Nanobody design review: BC1872 family protein

The target was a BC1872 family protein from an unclassified Paenibacillus, possibly one domain of it.

Target sequence: MTREQIIDKWETLDPRARDAWVALAVFKWRIMGDQIFPPEGEQLRSSKVQYEDGRFSIILPNYTTDIAAAWTVVDESAKWGGMQIGCYGKPDARYYEVYTYTDTHPYSYPIDITKETAPEAIGLAAIIAKLSTAK

Starting nanobody, numbered sequentially: DVQLVESGGGLVQPGGSLRLSCAASGDIYLVILMGWYRQAPGKQRELVATIDIAGVIDYADSVKGRFTISRDNAKNTVYLQMNSLRPEDTAVYYCNAIDYRGDGTAIDYWGQGTLVTVSS

Backbone model:
């Protein structure tokens, strides 16, 4: 996908679909049947929900709406050069700029994403870094 | 409702090549996995290859080095390039797609199949 195609698709998704896309693209979650699972040992401790009948469900983190979950994306980005995050504007009209790179190009290809929340900017920038094809 | 449309099957000689394609259309949301399975007469359906939205690929051992899976995420289309075909590759090939609906729900879709016959 091109950067523009990723952005266009992102704009059609609700937050939970965006979170699933981050999990798959950035954290290499596994797909088994009709469910997605984290890599072994990584997400099990923070994502469990126990039902009354003693079963467990692994909850997809809110990567694109919760800053603590989004920060795990920032930490993971160290594998491809990290992220720069800026907070700008006024208290009632803030915006966030995330600057990162693709790791599929022999020379870094810069990515610059602006959103009204940091988790959204972080998530979209990371997906572009992992999935976009160089021009 | 989602439809998977397969194409590219046919009759080919041993050592030949075919390219399969499958496009997902209809009420699609986020297709997280696409792939190919095959079923020979009297046998169980077996995995051939899968590719996820991040580009992670899994091949059956029997096809590694001969088959190449690729995906166009923008078109929700998966391709299977089959080279060095053998008589044992004769089967009905089924396209598979997993559509993630948000809210933790994923839906598993299958094509109707396309016949690949490898014979002298």
């Amino acid at each position: 996908m091109t950067r523009e195609q990723i952005i266009d698709k992102w704009e059609t998704l609700d937050p939970r679909a965006r979170d699933a896309w981050v999990a798959l693209a950035v954290f290499k979650w596994r797909i088994m049947g009709d469910q997605i699972f984290p890599p072994e040992g990584e997400q099990l401790r923070s994502s469990k929900v126990q039902y009354e009948d003693g079963r467990f469900s692994i909850i997809l983190p809110n990567y694109t709406t919760d800053i603590a979950a989004a920060w795990t994306v920032v930490d993971e980005s160290a594998k491809w050069g990290g992220m720069q995050i800026g907070c700008y504007g006024k208290p009632d009209a803030r915006y966030y700029e995330v600057y990162t790179y693709t790791d599929t190009h022999p020379y870094s290809y810069p990515i610059d994403i602006t959103k009204e929340t940091a988790p959204e900017a972080i998530g979209l920038a990371a997906i572009i870094a992992k999935l976009s094809t160089a021009k | 409702d989602v439809q998977l449309v397969e194409s590219g099957g046919g009759l080919v000689q041993p050592g030949g090549s075919l390219r399969l394609s499958c496009a997902a259309s209809g009420d699609i949301y986020l297709v997280i996995l696409m792939g190919w399975y095959r079923q020979a007469p009297g046998k169980q359906r077996e995995l051939v290859a899968t590719i996820d939205i991040a580009g992670v690929i899994d091949y059956a051992d029997s096809v590694k080095g001969r088959f190449t899976i690729s995906r166009d995420n923008a078109k929700n289309t998966v391709y299977l390039q089959m080279n060095s075909l053998r008589p044992e590759d004769t089967a009905v090939y089924y396209c598979n797609a997993i559509d993630y609906r948000g809210d933790g729900t994923a839906i598993d879709y299958w094509g109707q199949g396309t016949l690949v016959t490898v014979s002298s």

All structures and outcomes here were computed, and none was measured in a laboratory.

1. D52E/I53S/A106G changed the binder's CDR2 and CDR3 loops. Asp52 had grazed target Trp29 and Ile31, Ile53 had rested on target Trp21 and Leu24, and Ala106 had met target Asp34. Predicted binding moved sharply downward, and the variant could not be placed reliably. Putting polar serine against a hydrophobic patch was a plausible cause, though the mutations were not separated.

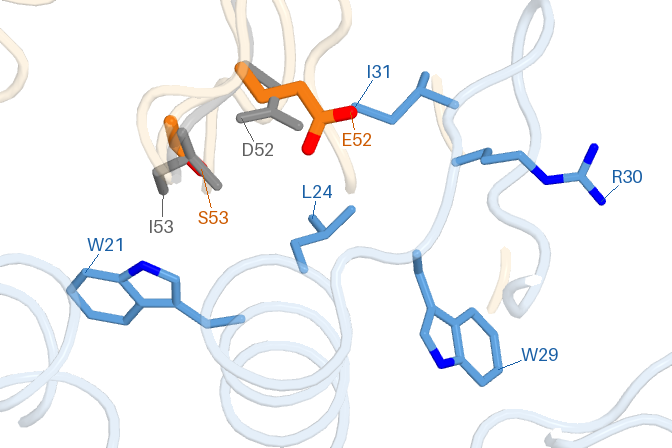
D52E/I53S overlaid on the earlier pose near target Trp21, Leu24 and Ile31, with old side chains gray, new ones orange and target residues blue. Only one of the repeated predictions is pictured each time, with dashes for its possible hydrogen bonds; the description keeps to bonds found in a majority of the models.

2. A54K/V56A altered CDR2, where Ala54 had sat against target Ala25 and Val56 had brushed target Lys28. Given these mutations, modelled binding dropped steeply, with no dependable pose. A long, charged lysine may have fitted poorly where a methyl group had met the target helix.

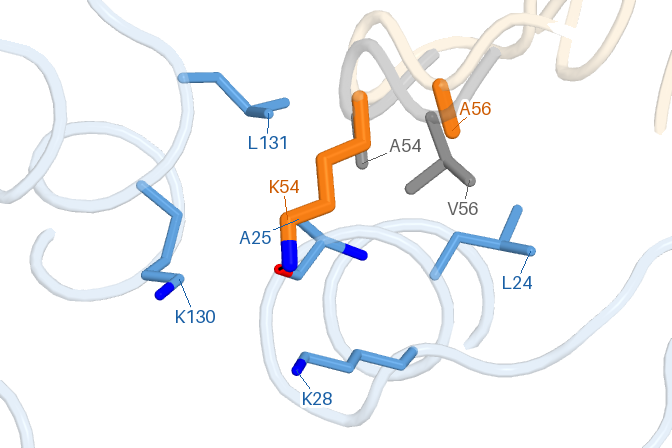
A54K/V56A beside target Leu24, Ala25 and Lys28.

3. Y29S/I98K/T105L spanned CDR1 and CDR3. Tyr29 had lain on target Leu13 and Ala17 and hydrogen-bonded to target Asp14 and, through its backbone, Lys9. Ile98 had skimmed target Ile31 and Gly33, while Thr105 had no steady partner. This variant was predicted to bind far more tightly and became the baseline. Ser29 kept only the Lys9 bond, Lys98 leaned on target Ile31 and hydrogen-bonded to the Gly33 backbone, and Leu105 just reached target Asp34. Lysine's combination of a hydrocarbon stem and a polar tip may have suited this site, but no mutation could be credited alone.

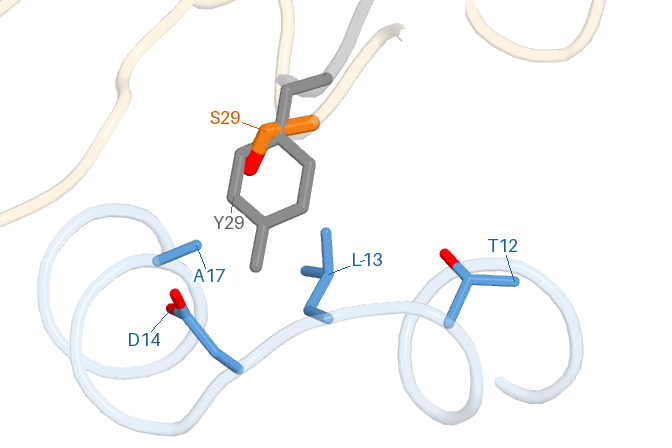
Y29S beside target Leu13, Asp14 and Ala17.

4. Y100L/G104S/A106G lay within CDR3. Tyr100 had covered target Ala17, Ala20 and Ile36, Gly104 had grazed target Asp34 and Gln35, and Ala106 had met Asp34 with a backbone-to-backbone hydrogen bond. Following these mutations, the binder was expected to bind much more weakly. No trustworthy pose emerged, perhaps because moving a flexible glycine along the loop disturbed its backbone pairing.

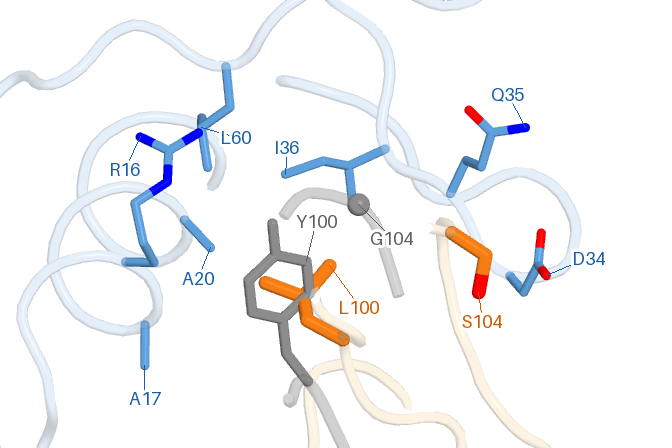
Y100L/G104S overlaid on the earlier pose near target Ala17, Ala20, Asp34 and Ile36.

5. L33R/L105S/D108S replaced CDR1 Leu33, which had rested on target Ile31, along with Leu105, lightly touching target Asp34, and Asp108, which had no steady contact. The predicted direction was steeply downward. Arg33 still met Ile31, both serines brushed Asp34, and Ala106 stopped resting against it. Binder Lys98 gained a salt bridge to Asp34, and Gly104 a backbone bond to target Ile36. The contacts did not explain the loss, although a charge beside hydrophobic Ile31 may have been costly.

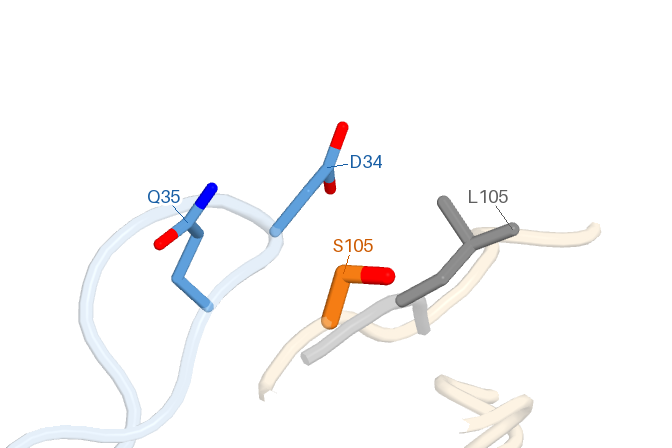
L105S beside target Asp34 and Gln35.

6. In L33M/D103R/L105E, Leu33 had contacted target Ile31, CDR3 Asp103 had no steady partner, and Leu105 had grazed target Asp34. Computed binding fell heavily, and the pose was unresolved. Charge repulsion was one possibility, with Glu105 near target Asp34 and Arg103 potentially near target Arg16.

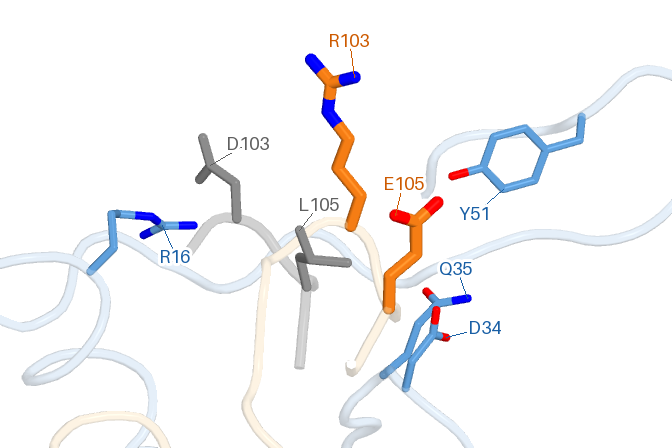
D103R/L105E overlaid on the earlier pose near target Arg16, Asp34 and Gln35.

7. D52T/Y100N/D103G removed Asp52's light contact with target Ile31, Tyr100's ring over target Ala17, Ala20 and Ile36, and the unpartnered Asp103 side chain. The variant was predicted to bind far more loosely and found no reliable placement. Polar asparagine may have covered that nonpolar patch poorly.

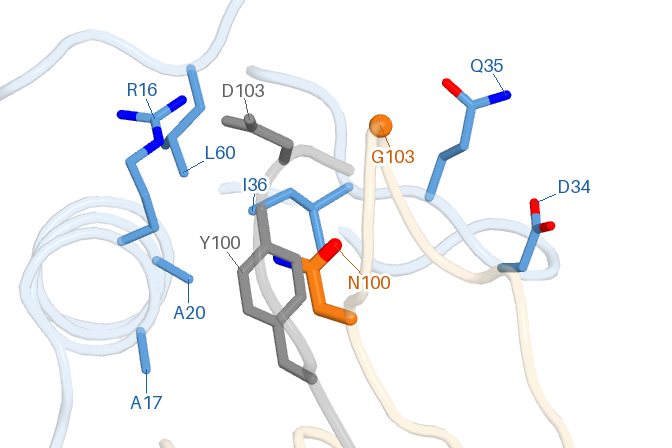
Y100N/D103G overlaid on the earlier pose near target Arg16, Ala17, Ala20 and Ile36.

8. I28P/I53N/Y100F touched all three loops. Ile28 had brushed target Lys9, Ile53 had lain on target Trp21 and Leu24, and Tyr100 on target Ala17, Ala20 and Ile36. Afterward, expected binding was much weaker, with no credible pose. Phenylalanine kept the ring, so a proline constraining CDR1 or a polar residue at 53 seemed likelier causes.

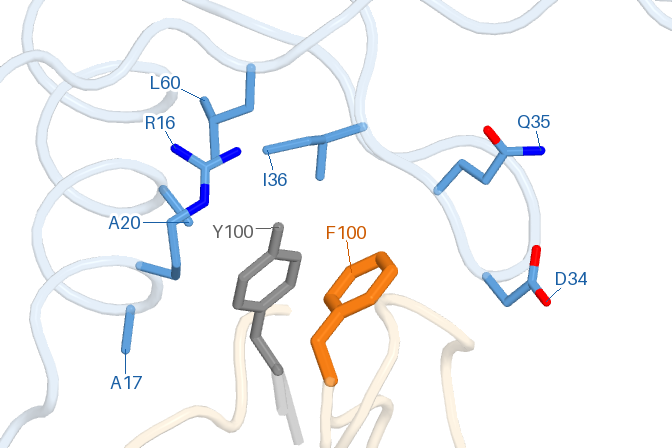
Y100F overlaid on the earlier pose near target Ala17, Ala20 and Ile36.

9. L33D/L105I exchanged the leucines that had rested on target Ile31 and skimmed target Asp34, respectively. The binding prediction pointed sharply downward, and the pose was uncertain. Aspartate probably suited Ile31 poorly, though isoleucine's branching close to the backbone could also have mattered.

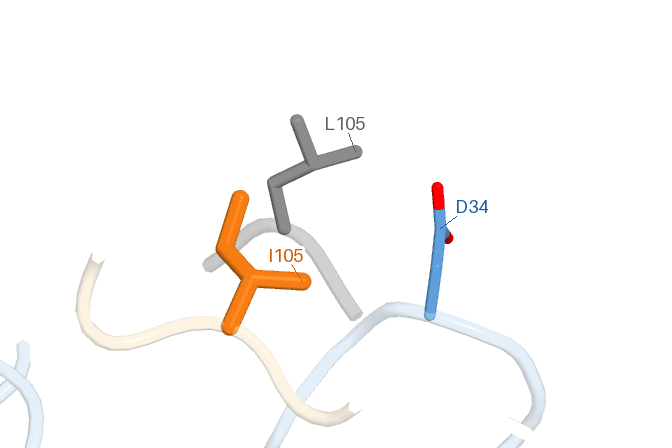
L105I beside target Asp34.

10. L33A/I53V/A106F changed Leu33 on target Ile31, Ile53 on target Trp21 and Leu24, and Ala106, backbone-bonded to target Asp34. With these mutations, modelled binding dropped greatly, and no pose was convincing. All three sites stayed hydrophobic, suggesting that size mattered: two side chains shrank, while phenylalanine may have crowded the third site.

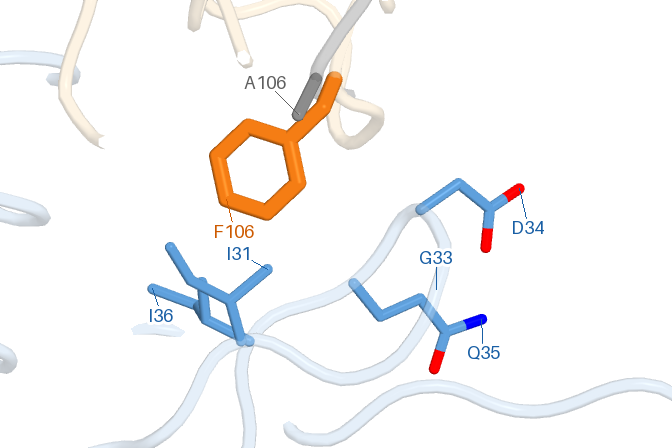
A106F beside target Ile31, Asp34 and Gln35.

11. L30W/A106S replaced CDR1 Leu30, which had nestled against target Leu13, Ala17 and Trp21, and Ala106, paired with target Asp34. The variant was predicted to bind more tightly and became the baseline. Ser106 kept the Asp34 contacts, but the pose shifted, and Trp30 only grazed target Asp14 and Ala17. Binder Ser29 traded its bond to target Lys9 for contact with Leu13 and a backbone bond to Asp14, while binder Ile32 moved from target Leu24 and Ile31 to Ala17. The gain may have come from this reseating rather than from tryptophan's own contacts.

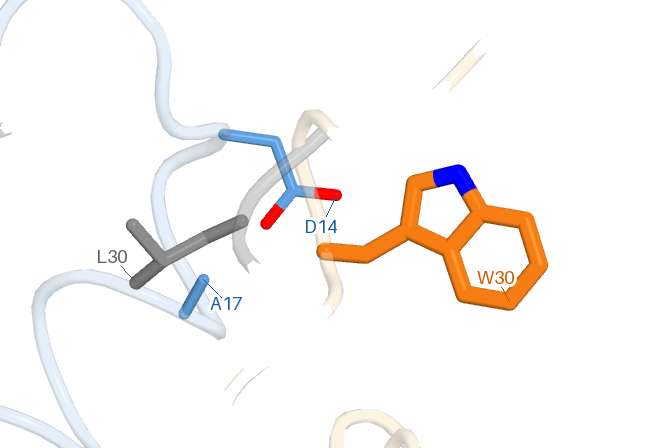
L30W beside target Asp14 and Ala17, with the old binder overlaid on the new pose.

12. I28T/W30L/G104N changed Ile28, by then without a steady partner, Trp30, lightly touching target Asp14 and Ala17, and Gly104, backbone-bonded to target Ile36. Following these mutations, predicted binding was stronger, and this variant became the baseline. Thr28 brushed target Leu13, Leu30 settled against Asp14, and Asn104 skimmed target Asp34 and Gln35. Binder Ile32 regained target Ile31, Tyr100 exchanged target Ile31 and Gln35 for Arg16 and Leu60, and binder Arg101 lost a salt bridge to Asp14. Better overall packing was a possible reason, and tryptophan at 30 was evidently dispensable.

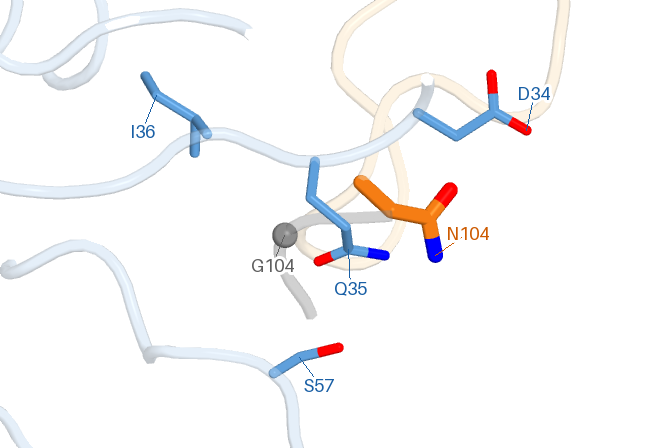
G104N beside target Asp34, Gln35 and Ile36.

13. V56R/Y100V replaced Val56, which had leaned on target Arg30, and Tyr100, which had spanned target Arg16, Ile36 and Leu60. Predicted binding moved in neither direction appreciably, and the baseline stayed. Arg56 kept the Arg30 contact but brought like charges together, and Val100 met target Arg16 and Ala17. Binder Gly102 gained a backbone bond to Arg16, while Lys98 lost its salt bridge to target Asp34. Gains and losses may have cancelled, and a ring at 100 appeared unnecessary in this setting.

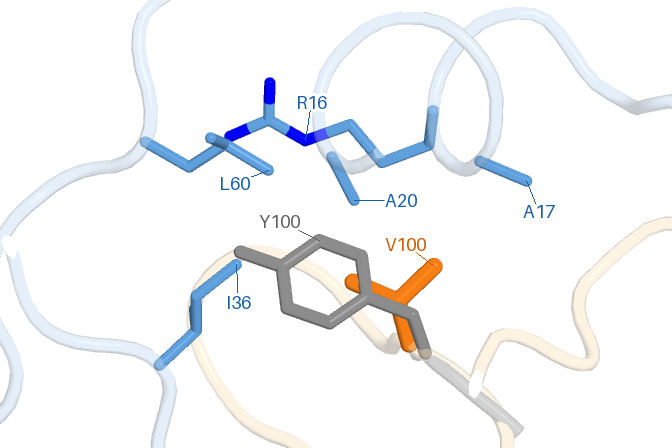
Y100V beside target Arg16, Ala17, Ile36 and Leu60.

14. In S29R/Y100W/D103E, Ser29 had met target Leu13 and bonded to the Asp14 backbone, Tyr100 had covered target Arg16, Ile36 and Leu60, and Asp103 had formed a salt bridge with Arg16. Computed binding dropped. Each replacement kept those contacts, and only binder Leu105's contact with target Gln35 disappeared. The contacts explained little, but the larger side chains found no new partners.

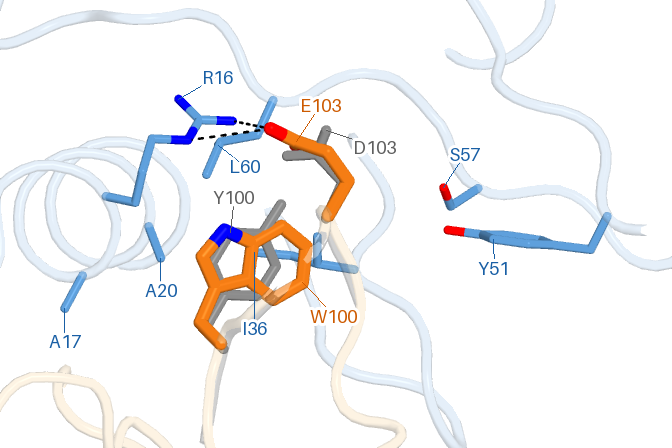
Y100W/D103E beside target Arg16, Ile36 and Leu60.

15. S29Y/N104G/L105T restored three starting residues. Ser29 had engaged target Leu13 and Asp14, Asn104 had grazed target Asp34 and Gln35, and Leu105 had lain across target Ile31, Asp34 and Gln35, backbone-bonded to Asp34. This variant was expected to bind far more loosely. The pose shifted: Tyr29 recovered its original contacts, and binder Leu30 and Ile32 returned to target Trp21 and Leu24, respectively. Gly104 kept its light contacts, but Thr105 merely brushed Asp34. Tyrosine's extra hydrogen bonds apparently could not offset the altered seating and lost leucine contacts.

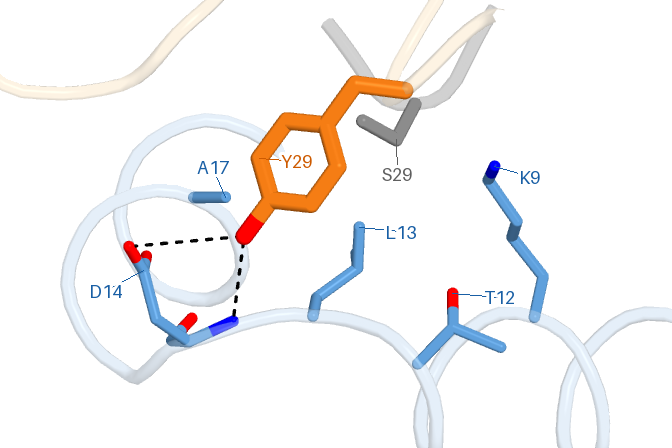
S29Y beside target Lys9, Leu13, Asp14 and Ala17, with the old binder overlaid on the new pose.

16. D52T/V56T/L105E changed Asp52 on target Leu24, Val56 on target Arg30, and Leu105 on target Ile31, Asp34 and Gln35. Following these mutations, modelled binding was much weaker, without a reliable pose. Glutamate beside Asp34 was again suspect, although D52T had also appeared in an earlier loss.

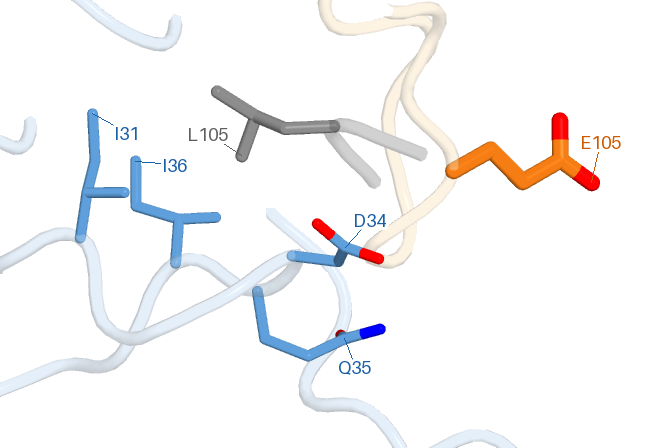
L105E overlaid on the earlier pose near target Ile31, Asp34 and Gln35.

The best design came from round 12 and differed from the start by I28T/Y29S/I98K/G104N/T105L/A106S. It had a confidently modelled interface and was predicted to bind far better than the starting nanobody.

Final sequence: DVQLVESGGGLVQPGGSLRLSCAASGDTSLVILMGWYRQAPGKQRELVATIDIAGVIDYADSVKGRFTISRDNAKNTVYLQMNSLRPEDTAVYYCNAKDYRGDNLSIDYWGQGTLVTVSS

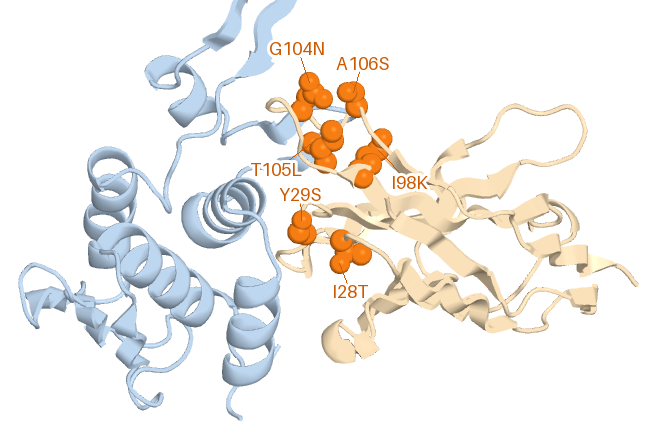
The final complex, with the target pale blue, the binder pale orange and side chains that differ from the start as orange spheres.

The predictions favored hydrophobic cover for the target's helical face and neighboring strand: binder Ile53 on target Leu13 and Trp21, small Ala54 on Leu24 and Ala25, Ile32 on Ala17, Ala20 and Ile31, and Leu33 on Ile31. In CDR3, they favored Leu105 along target Ile31, Asp34 and Gln35, with complementary charges from binder Lys98 to target Asp34 and binder Asp103 to target Arg16. Small Ser29 suited the backbone pairing with target Asp14, and position 100 accepted tyrosine or, alongside V56R, valine.

The predictions argued against replacing Leu33, Ile53 or Leu105, even with other hydrophobic residues, and against acid at 105, lysine at 54 or bulk at 29. Because every round combined mutations, these preferences remained inferences about individual positions.